# Side-chain substitutions in a minibinder against ribosomal protein bL9

## The starting design

The starting design is a 94-residue minibinder that lays a five-stranded sheet against bL9, a large ribosomal subunit protein, here from candidate-phyla bacteria.

Target sequence: MKLILTKDVQELGKEGETIEVKDGYARNWLIPQGFACIYNKTNLKIYEERKKVAERKLTKEKSKAETVKSRIESLSITVPMEAGENNRLFGSVSPGLISEALKREGYKIDHKFIIIDEPVKELGVYTVKICLHPDVYANLKVWVVSKEEI

Starting binder sequence: GLSRIARVRRVSVTVDGVTKRAQIMEQADGKTYYAYARFDESAIKLSEDELAARSRDVFREEAVGGRPDADIVVQVNRSEAEKHYDVRATIEVP

Here is the predicted structure of the unmutated complex.
């Protein structure tokens, strides 16, 4: 029986490949589990249209993320922190603090997409990474400044 | 050179008749300085461009003693929500 794979299946092939297998394997396992559909003109057309829609969606999402990247990379944010002697912070700059500062600038970015490569333990100006898309990362300038004295 | 901040100074700066405490962060290499000040929007009559130009002159004086060969880039950002200007300067000396 000739099938179109609708998901990657180890030892059979990748999504979109045409394979030939024994009828029992197709009817009793691959098709019911949603890993493949019967190879025919109708199913091939349906699969190709779904693939085109998915590709257009991914390209559109990446383009939107690149626009946001440009705006973020022209931005600087300020994170006021309590610091002690030698400019050392009492706490640490978390992705959550950066997420809240971005929200004040009009950007809703979940803290889990904010990547701090090295711990921020002192006052200074740092670059952090923001994952806007699997293929799009923005560099954000973060100014870690001292809070006003009491 | 080193990228760490070696020293932070707090200085009083006056722009448009408004006096605020600025922070000047000095990198360990002695070549890069970061200056930051915040002004209440209601107290500033200058345009954003004028505020940047006046802040550049003040930060040149306070960070590097008026050194004319310093390269200074000033960014002024207005917080609509909190009604203030954040003024950030990156200062590099040869």
């Amino acid at each position: 029986m000739k099938l179109i794979l609708t998901k990657d299946v180890q030892e059979l092939g990748k999504e979109g490949e045409t394979i030939e297998v024994k009828d029992g394997y197709a009817r009793n396992w691959l098709i019911p589990q949603g890993f493949a559909c019967i190879y025919n003109k109708t199913n091939l057309k349906i699969y190709e249209e779904r693939k085109k829609v998915a590709e257009r969606k991914l390209t559109k999402e990446k383009s939107k993320a690149e626009t946001v990247k440009s705006r973020i990379e022209s931005l600087s944010i300020t994170v006021p922190m309590e610091a002690g002697e030698n400019n050392r912070l009492f706490g640490s700059v978390s992705p959550g603090l950066i997420s809240e500062a971005l929200k004040r600038e009009g950007y809703k970015i979940d803290h889990k997409f904010i990547i701090i490569d090295e711990p921020v333990k002192e006052l200074g100006v740092y670059t952090v990474k923001i994952c806007l898309h699997p293929d799009v990362y923005a560099n954000l300038k973060v100014w870690v400044v001292s809070k006003e004295e009491i | 050179g080193l990228s760490r901040i070696a020293r932070v100074r707090r200085v009083s700066v006056t722009v448009d008749g408004v006096t605020k405490r600025a922070q000047i962060m000095e990198q360990a290499d002695g070549k890069t300085y970061y200056a930051y000040a915040r002004f209440d929007e209601s107290a500033i009559k200058l345009s954003e461009d004028e505020l940047a130009a006046r802040s550049r002159d003040v930060f040149r004086e306070e960070a590097v003693g008026g050194r004319p060969d310093a390269d200074i880039v000033v960014q002024v950002n207005r917080s609509e929500a909190e009604k203030h200007y954040d003024v950030r300067a990156t200062i590099e000396v040869p």

Binder residues M25, Y34, Y36 and R88 surround the target's W143, and between them also reach target S76, I77, T78, G124, V125 and V145. Binder R10, R21 and Q23 meet the target's C-terminal stretch at S146 and E149, while binder V8 rests on target N87.

All structures here are computed, and all effects on binding are estimates that no experiment has checked. Each design makes one substitution in the template, the highest-ranked binder so far, and is compared with it.

## Q23L

Binder Q23, on strand 2, lies against target S146 and hydrogen-bonds to its backbone. Replacing it with leucine is predicted to be harmless, and the template is unchanged. L23 packs against target V145 and E149, while binder R4 loses a salt bridge to target E122. The new packing may offset the lost polar contacts.

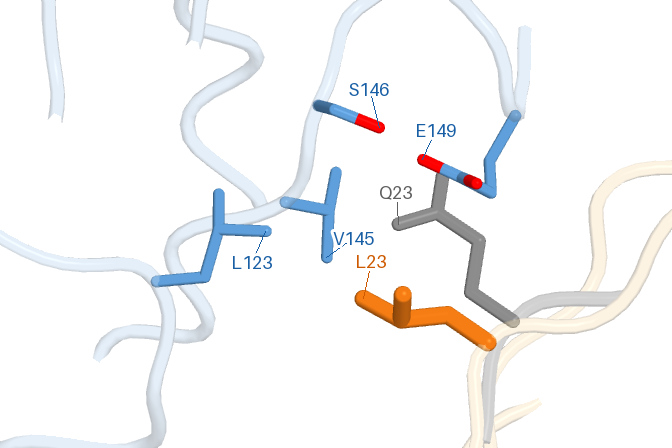
Q23L beside target L123, V145, S146 and E149, with the old side chain in gray, the new one in orange and target residues in blue. Dashes in these pictures mark polar contacts in a single prediction; the description keeps to bonds found in a majority of the models.

## Y36T

On strand 3, binder Y36 covers target T78, W143 and V145. With threonine here, the design ranks lower. T36 reaches only W143, and binder M25 loses its contact with that tryptophan. A short side chain probably cannot span the patch as a ring does.

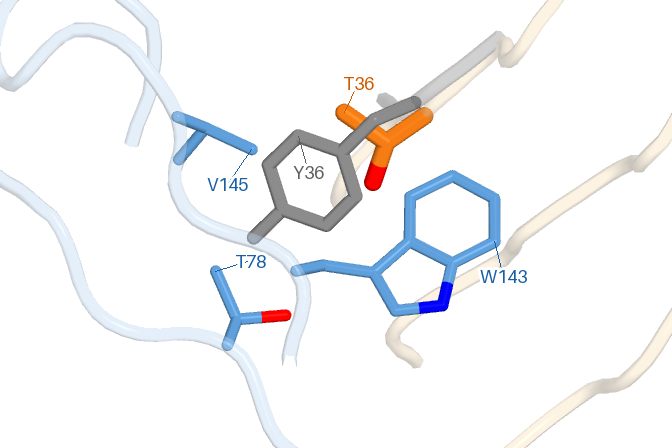
Y36T with target T78, W143 and V145.

## Y36D

Aspartate takes the place of the same tyrosine over target T78, W143 and V145. The predicted loss is large. D36 also touches only W143, and an added hydrogen bond from binder R88 to target S76 does not compensate. Placing a charge against a mostly nonpolar surface likely adds a desolvation cost to the lost packing.

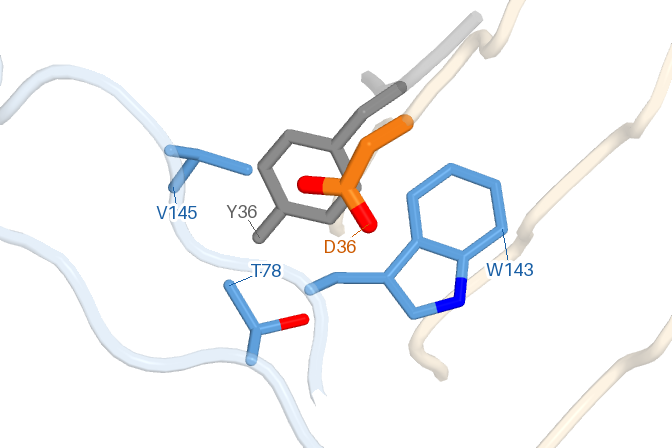
Y36D next to target T78, W143 and V145.

## N77D

Binder N77, on strand 4, only grazes target S76. The aspartate version ranks level with the template and is not adopted. D77 has no persistent target contact, so little appears to be gained or lost.

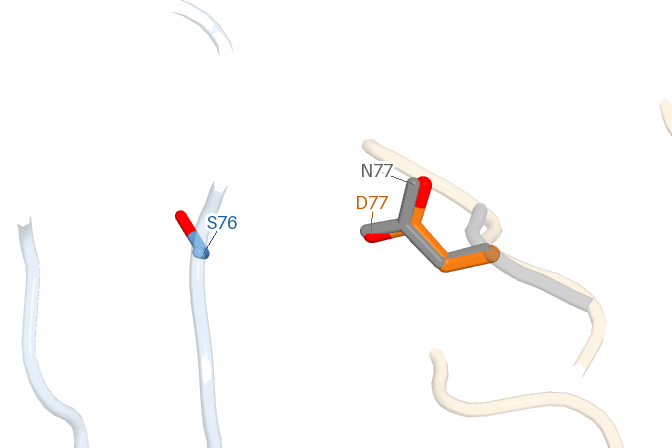
N77D near target S76.

## A89V

Binder A89, on strand 5, has marginal contact with target W143. Valine leaves predicted binding essentially unchanged, and alanine stays. V89 is just as peripheral, and although binder M25 loses its packing against W143, that loss is evidently tolerated here.

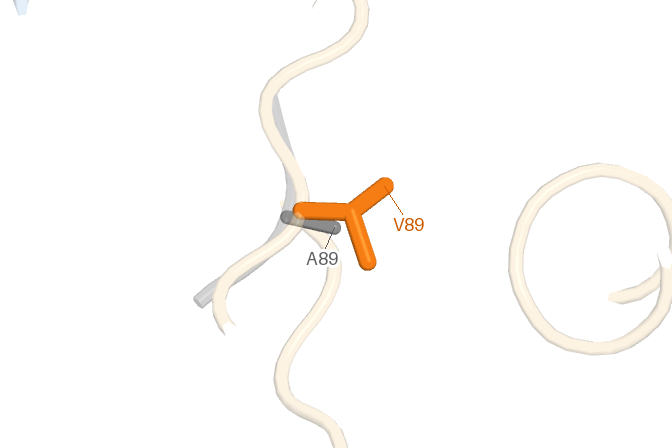
A89V, with no target residue close enough to be drawn.

## Y36F

Phenylalanine removes the hydroxyl from binder Y36, whose ring sits on target T78, W143 and V145. This design is predicted to bind better and becomes the template. F36 keeps all three contacts and adds target I150. Elsewhere, binder R21 packs against target E149, and hydrogen bonds form from binder N77 to target E105 and from binder D86 to target T78. Together with the threonine and aspartate results, this suggests that the patch prefers a large, fully nonpolar side chain.

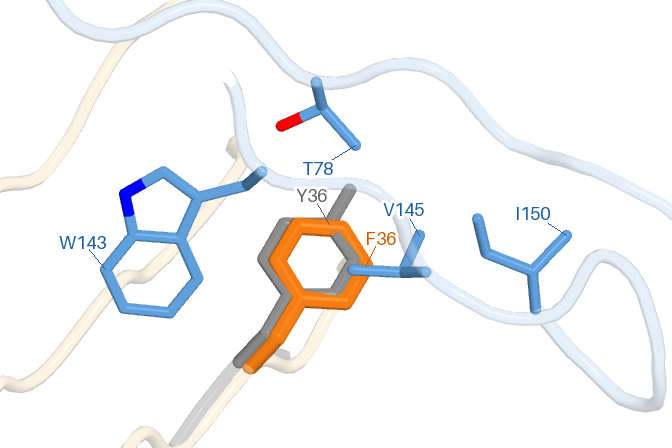
Y36F among target T78, W143, V145 and I150.

## V8N

Binder V8, on strand 1, packs against target N87. Asparagine in its place ranks much lower. N8 contacts target L123 instead, binder M25 leaves target W143, and binder N77 loses its bond to target E105. Binder R10 shifts its hydrogen bond with target S146 to that residue's backbone. A polar amide may sit poorly beside leucine, and it generally favors a strand less than valine does.

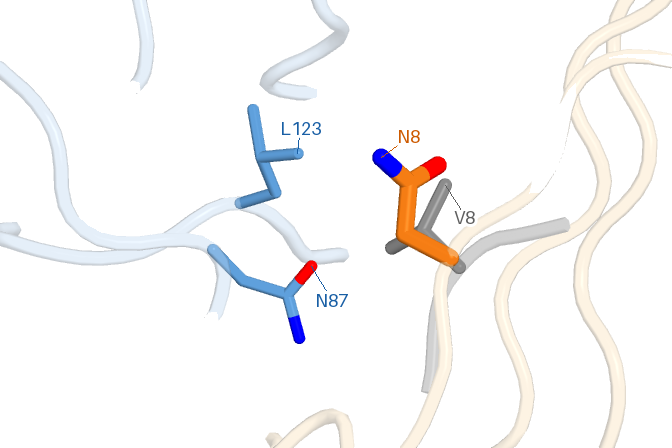
V8N with target N87 and L123.

## R7I

The neighboring binder residue, R7, scarcely reaches target N87. Isoleucine is predicted to be neutral and is not carried forward. I7 makes equally little contact, which probably explains why the charge is dispensable.

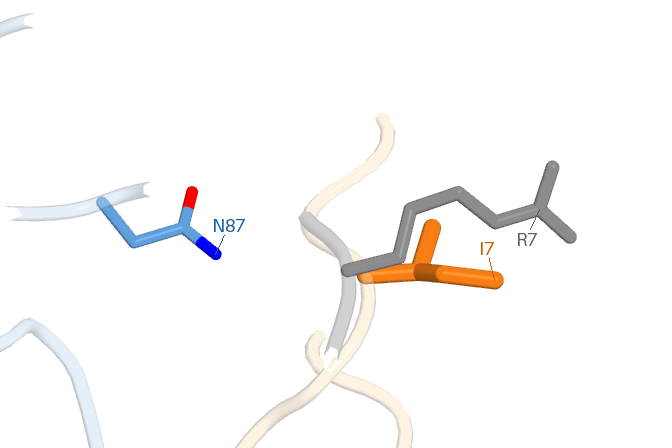
R7I near target N87.

## T90I

Binder T90, on strand 5, just brushes target W143. Changing it to isoleucine yields neither a predicted gain nor a loss, so threonine remains. I90 does pack against W143, but another contact with this well-covered tryptophan seems to add little.

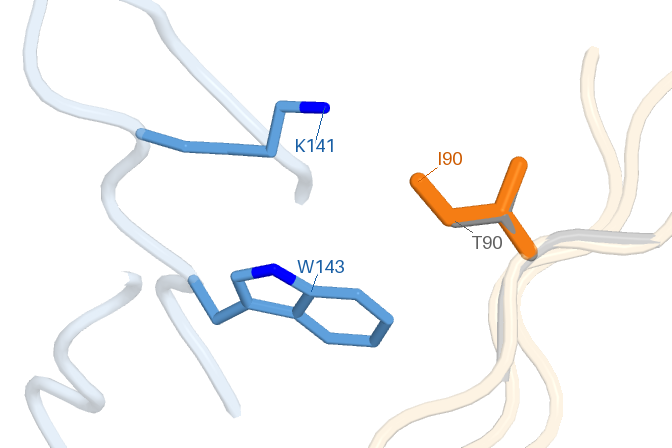
T90I beside target K141 and W143.

## R10H

In the current template, binder R10 on strand 1 hydrogen-bonds to target S146 and forms a salt bridge with target E148. Histidine is predicted to be harmless, though it is not adopted. H10 has only faint contact with target S146, E148 and E149. The arginine's bonds may be worth little because water competes for them near the end of the target chain.

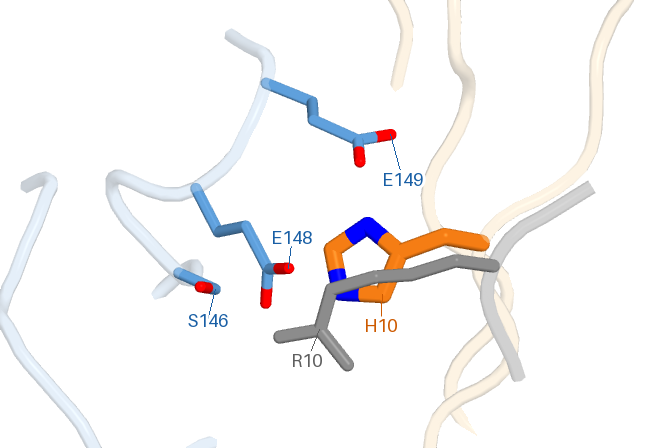
R10H with target S146, E148 and E149.

## A6I

Binder A6, at the beginning of strand 1, barely reaches target N87. The isoleucine design ranks about the same, and the template stands. I6 remains on the fringe of N87, so its extra bulk apparently finds nothing to pack against.

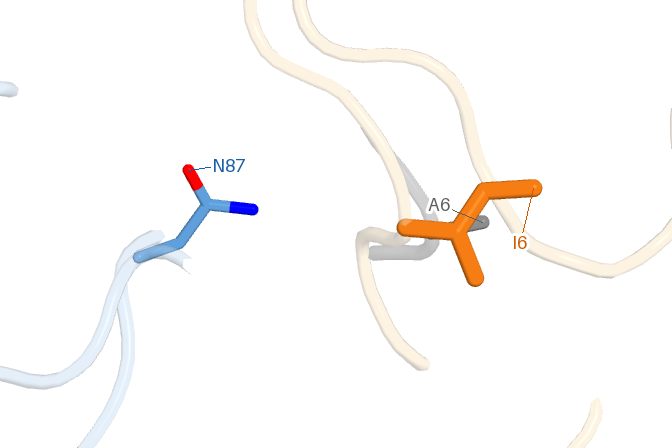
A6I near target N87.

## M25V

On strand 2, binder M25 lies across target L123, G124 and W143. Valine is predicted to be very harmful. V25 keeps only G124, and the binder shifts on the target. Binder I5, Q23 and Q75 lose contacts with target G124, S146 and S76, respectively. New hydrogen bonds, from the binder's V8 backbone to target N87 and from binder R10 to target N87 and the G84 backbone, do not make up the difference. Methionine's long, flexible side chain likely fills a space that valine cannot.

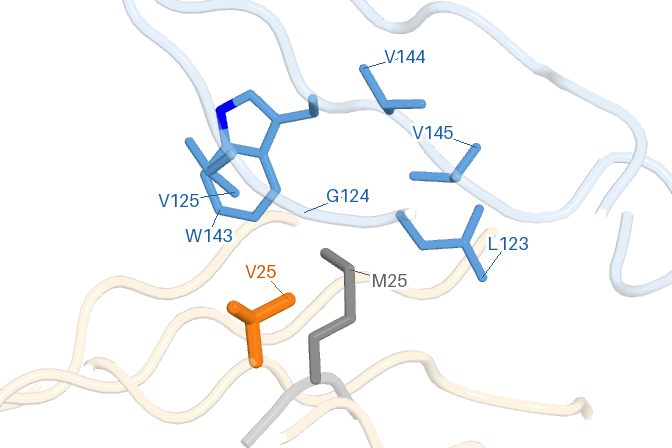
M25V against target L123, G124, V125, W143, V144 and V145.

## Y34F

Binder Y34, on strand 3, rests on target V125 and W143. Phenylalanine makes no clear difference to the ranking, and tyrosine is kept. F34 retains both contacts, suggesting that the hydroxyl neither helps nor hinders here.

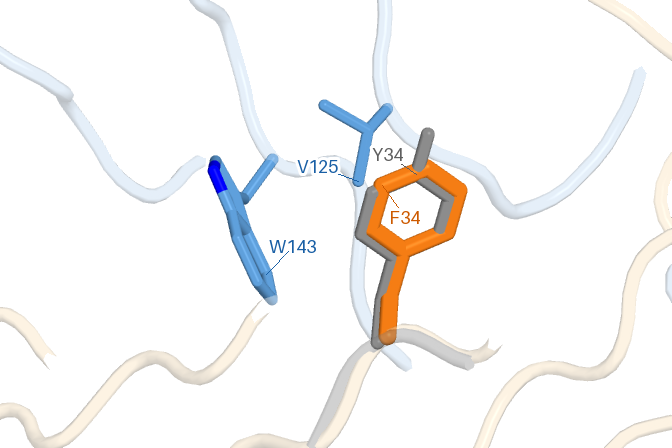
Y34F with target V125 and W143.

## Y34H

Histidine puts a smaller, more polar ring where binder Y34 meets target V125 and W143. Predicted binding is similar, leaving the template as it is. H34 holds both contacts, although binder F36 loses target I150. Any of the three rings appears adequate at this position.

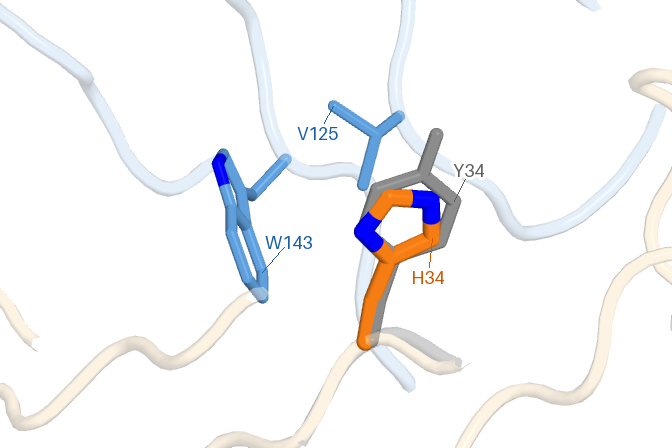
Y34H beside target V125 and W143.

## M25R

Arginine replaces binder M25 in its site on target L123, G124 and W143. The design ranks far lower. It has no reliably predicted binding pose, so its contacts cannot be read. Arginine has the length that valine lacks, but its charge is probably incompatible with this nonpolar site.

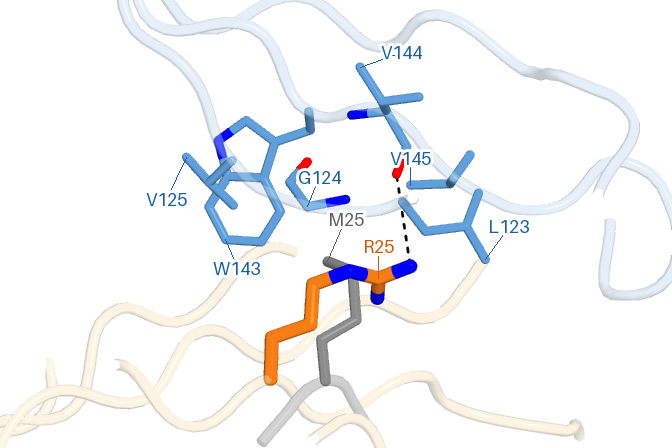
M25R with target L123, G124, V125, W143, V144 and V145.

## Q23T

Threonine is substituted for binder Q23, which packs on target S146 and bonds to its backbone. The result is a large predicted loss. T23 packs against and hydrogen-bonds to target E149, while binder R21 loses both its packing and its salt bridge there. Binder R10 also loses its bond to target S146.

Leucine was tolerated on the earlier template without bonding to S146, so that bond alone is an unlikely explanation. The shorter, β-branched threonine may fill the site poorly and draw E149 away from R21.

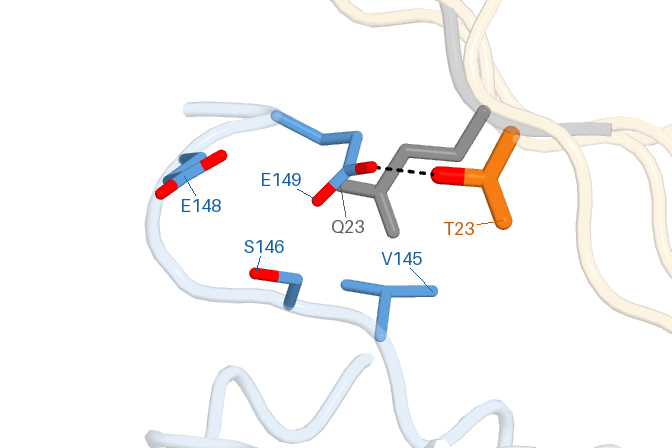
Q23T among target V145, S146, E148 and E149.

## R88Y

Binder R88, on strand 5, packs against target S76, I77 and W143 and hydrogen-bonds to target T78 and the S76 backbone. Tyrosine is predicted to be helpful, and this design becomes the template. Y88 keeps the packing on S76 and W143 and the bond to T78, but gives up the other contacts. The contacts alone do not explain the gain. A rigid, uncharged ring may be less costly to bury beside tryptophan than a flexible, charged arginine.

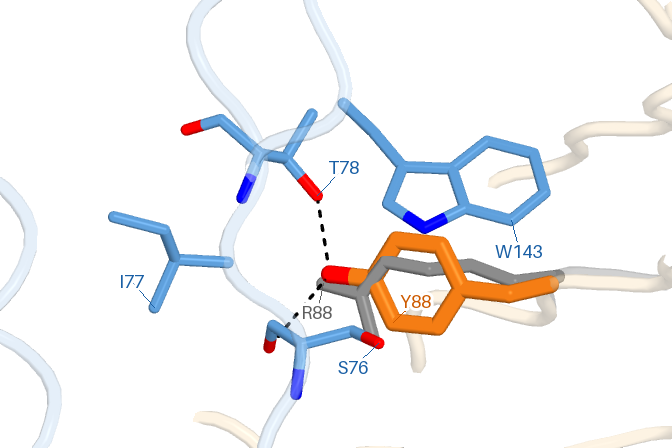
R88Y with target S76, I77, T78 and W143.

## The final design

The best design overall carries Y36F and R88Y. It ranks far higher than the starting design, and its interface is predicted with confidence.

Final binder sequence: GLSRIARVRRVSVTVDGVTKRAQIMEQADGKTYYAFARFDESAIKLSEDELAARSRDVFREEAVGGRPDADIVVQVNRSEAEKHYDVYATIEVP

Binder M25, Y34, F36 and Y88 enclose target W143. Around this core, binder Q75, N77 and D86 hydrogen-bond to target S74 and S76, E105, and T78, respectively. At the edges, binder L2 packs on target E118, binder R38 on target I150, and binder E82 on target R104.

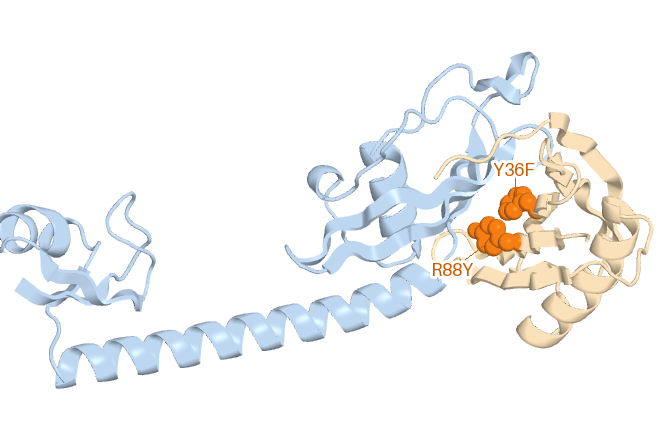
The final complex, with the target in pale blue, the binder in pale orange and the side chains that differ from the start as orange spheres.

## What this target wants from a binder

The predictions favor nonpolar and aromatic packing around target W143. Binder position 36 does best with phenylalanine spanning target T78, W143 and V145, and position 25 with a long, uncharged methionine across target L123, G124 and W143. Position 88 favors tyrosine, which combines a ring with a hydrogen bond to target T78. Position 34 accepts any of the rings tried.

Beside this core, the predictions favor valine at binder position 8 and either glutamine or leucine at 23. The substitutions tried at binder positions 6, 7, 10, 77, 89 and 90 make little difference, even where they remove a salt bridge or add a contact. The choices predicted to be harmful, and so best avoided, are short or charged side chains at 25 and 36, asparagine at 8 and threonine at 23.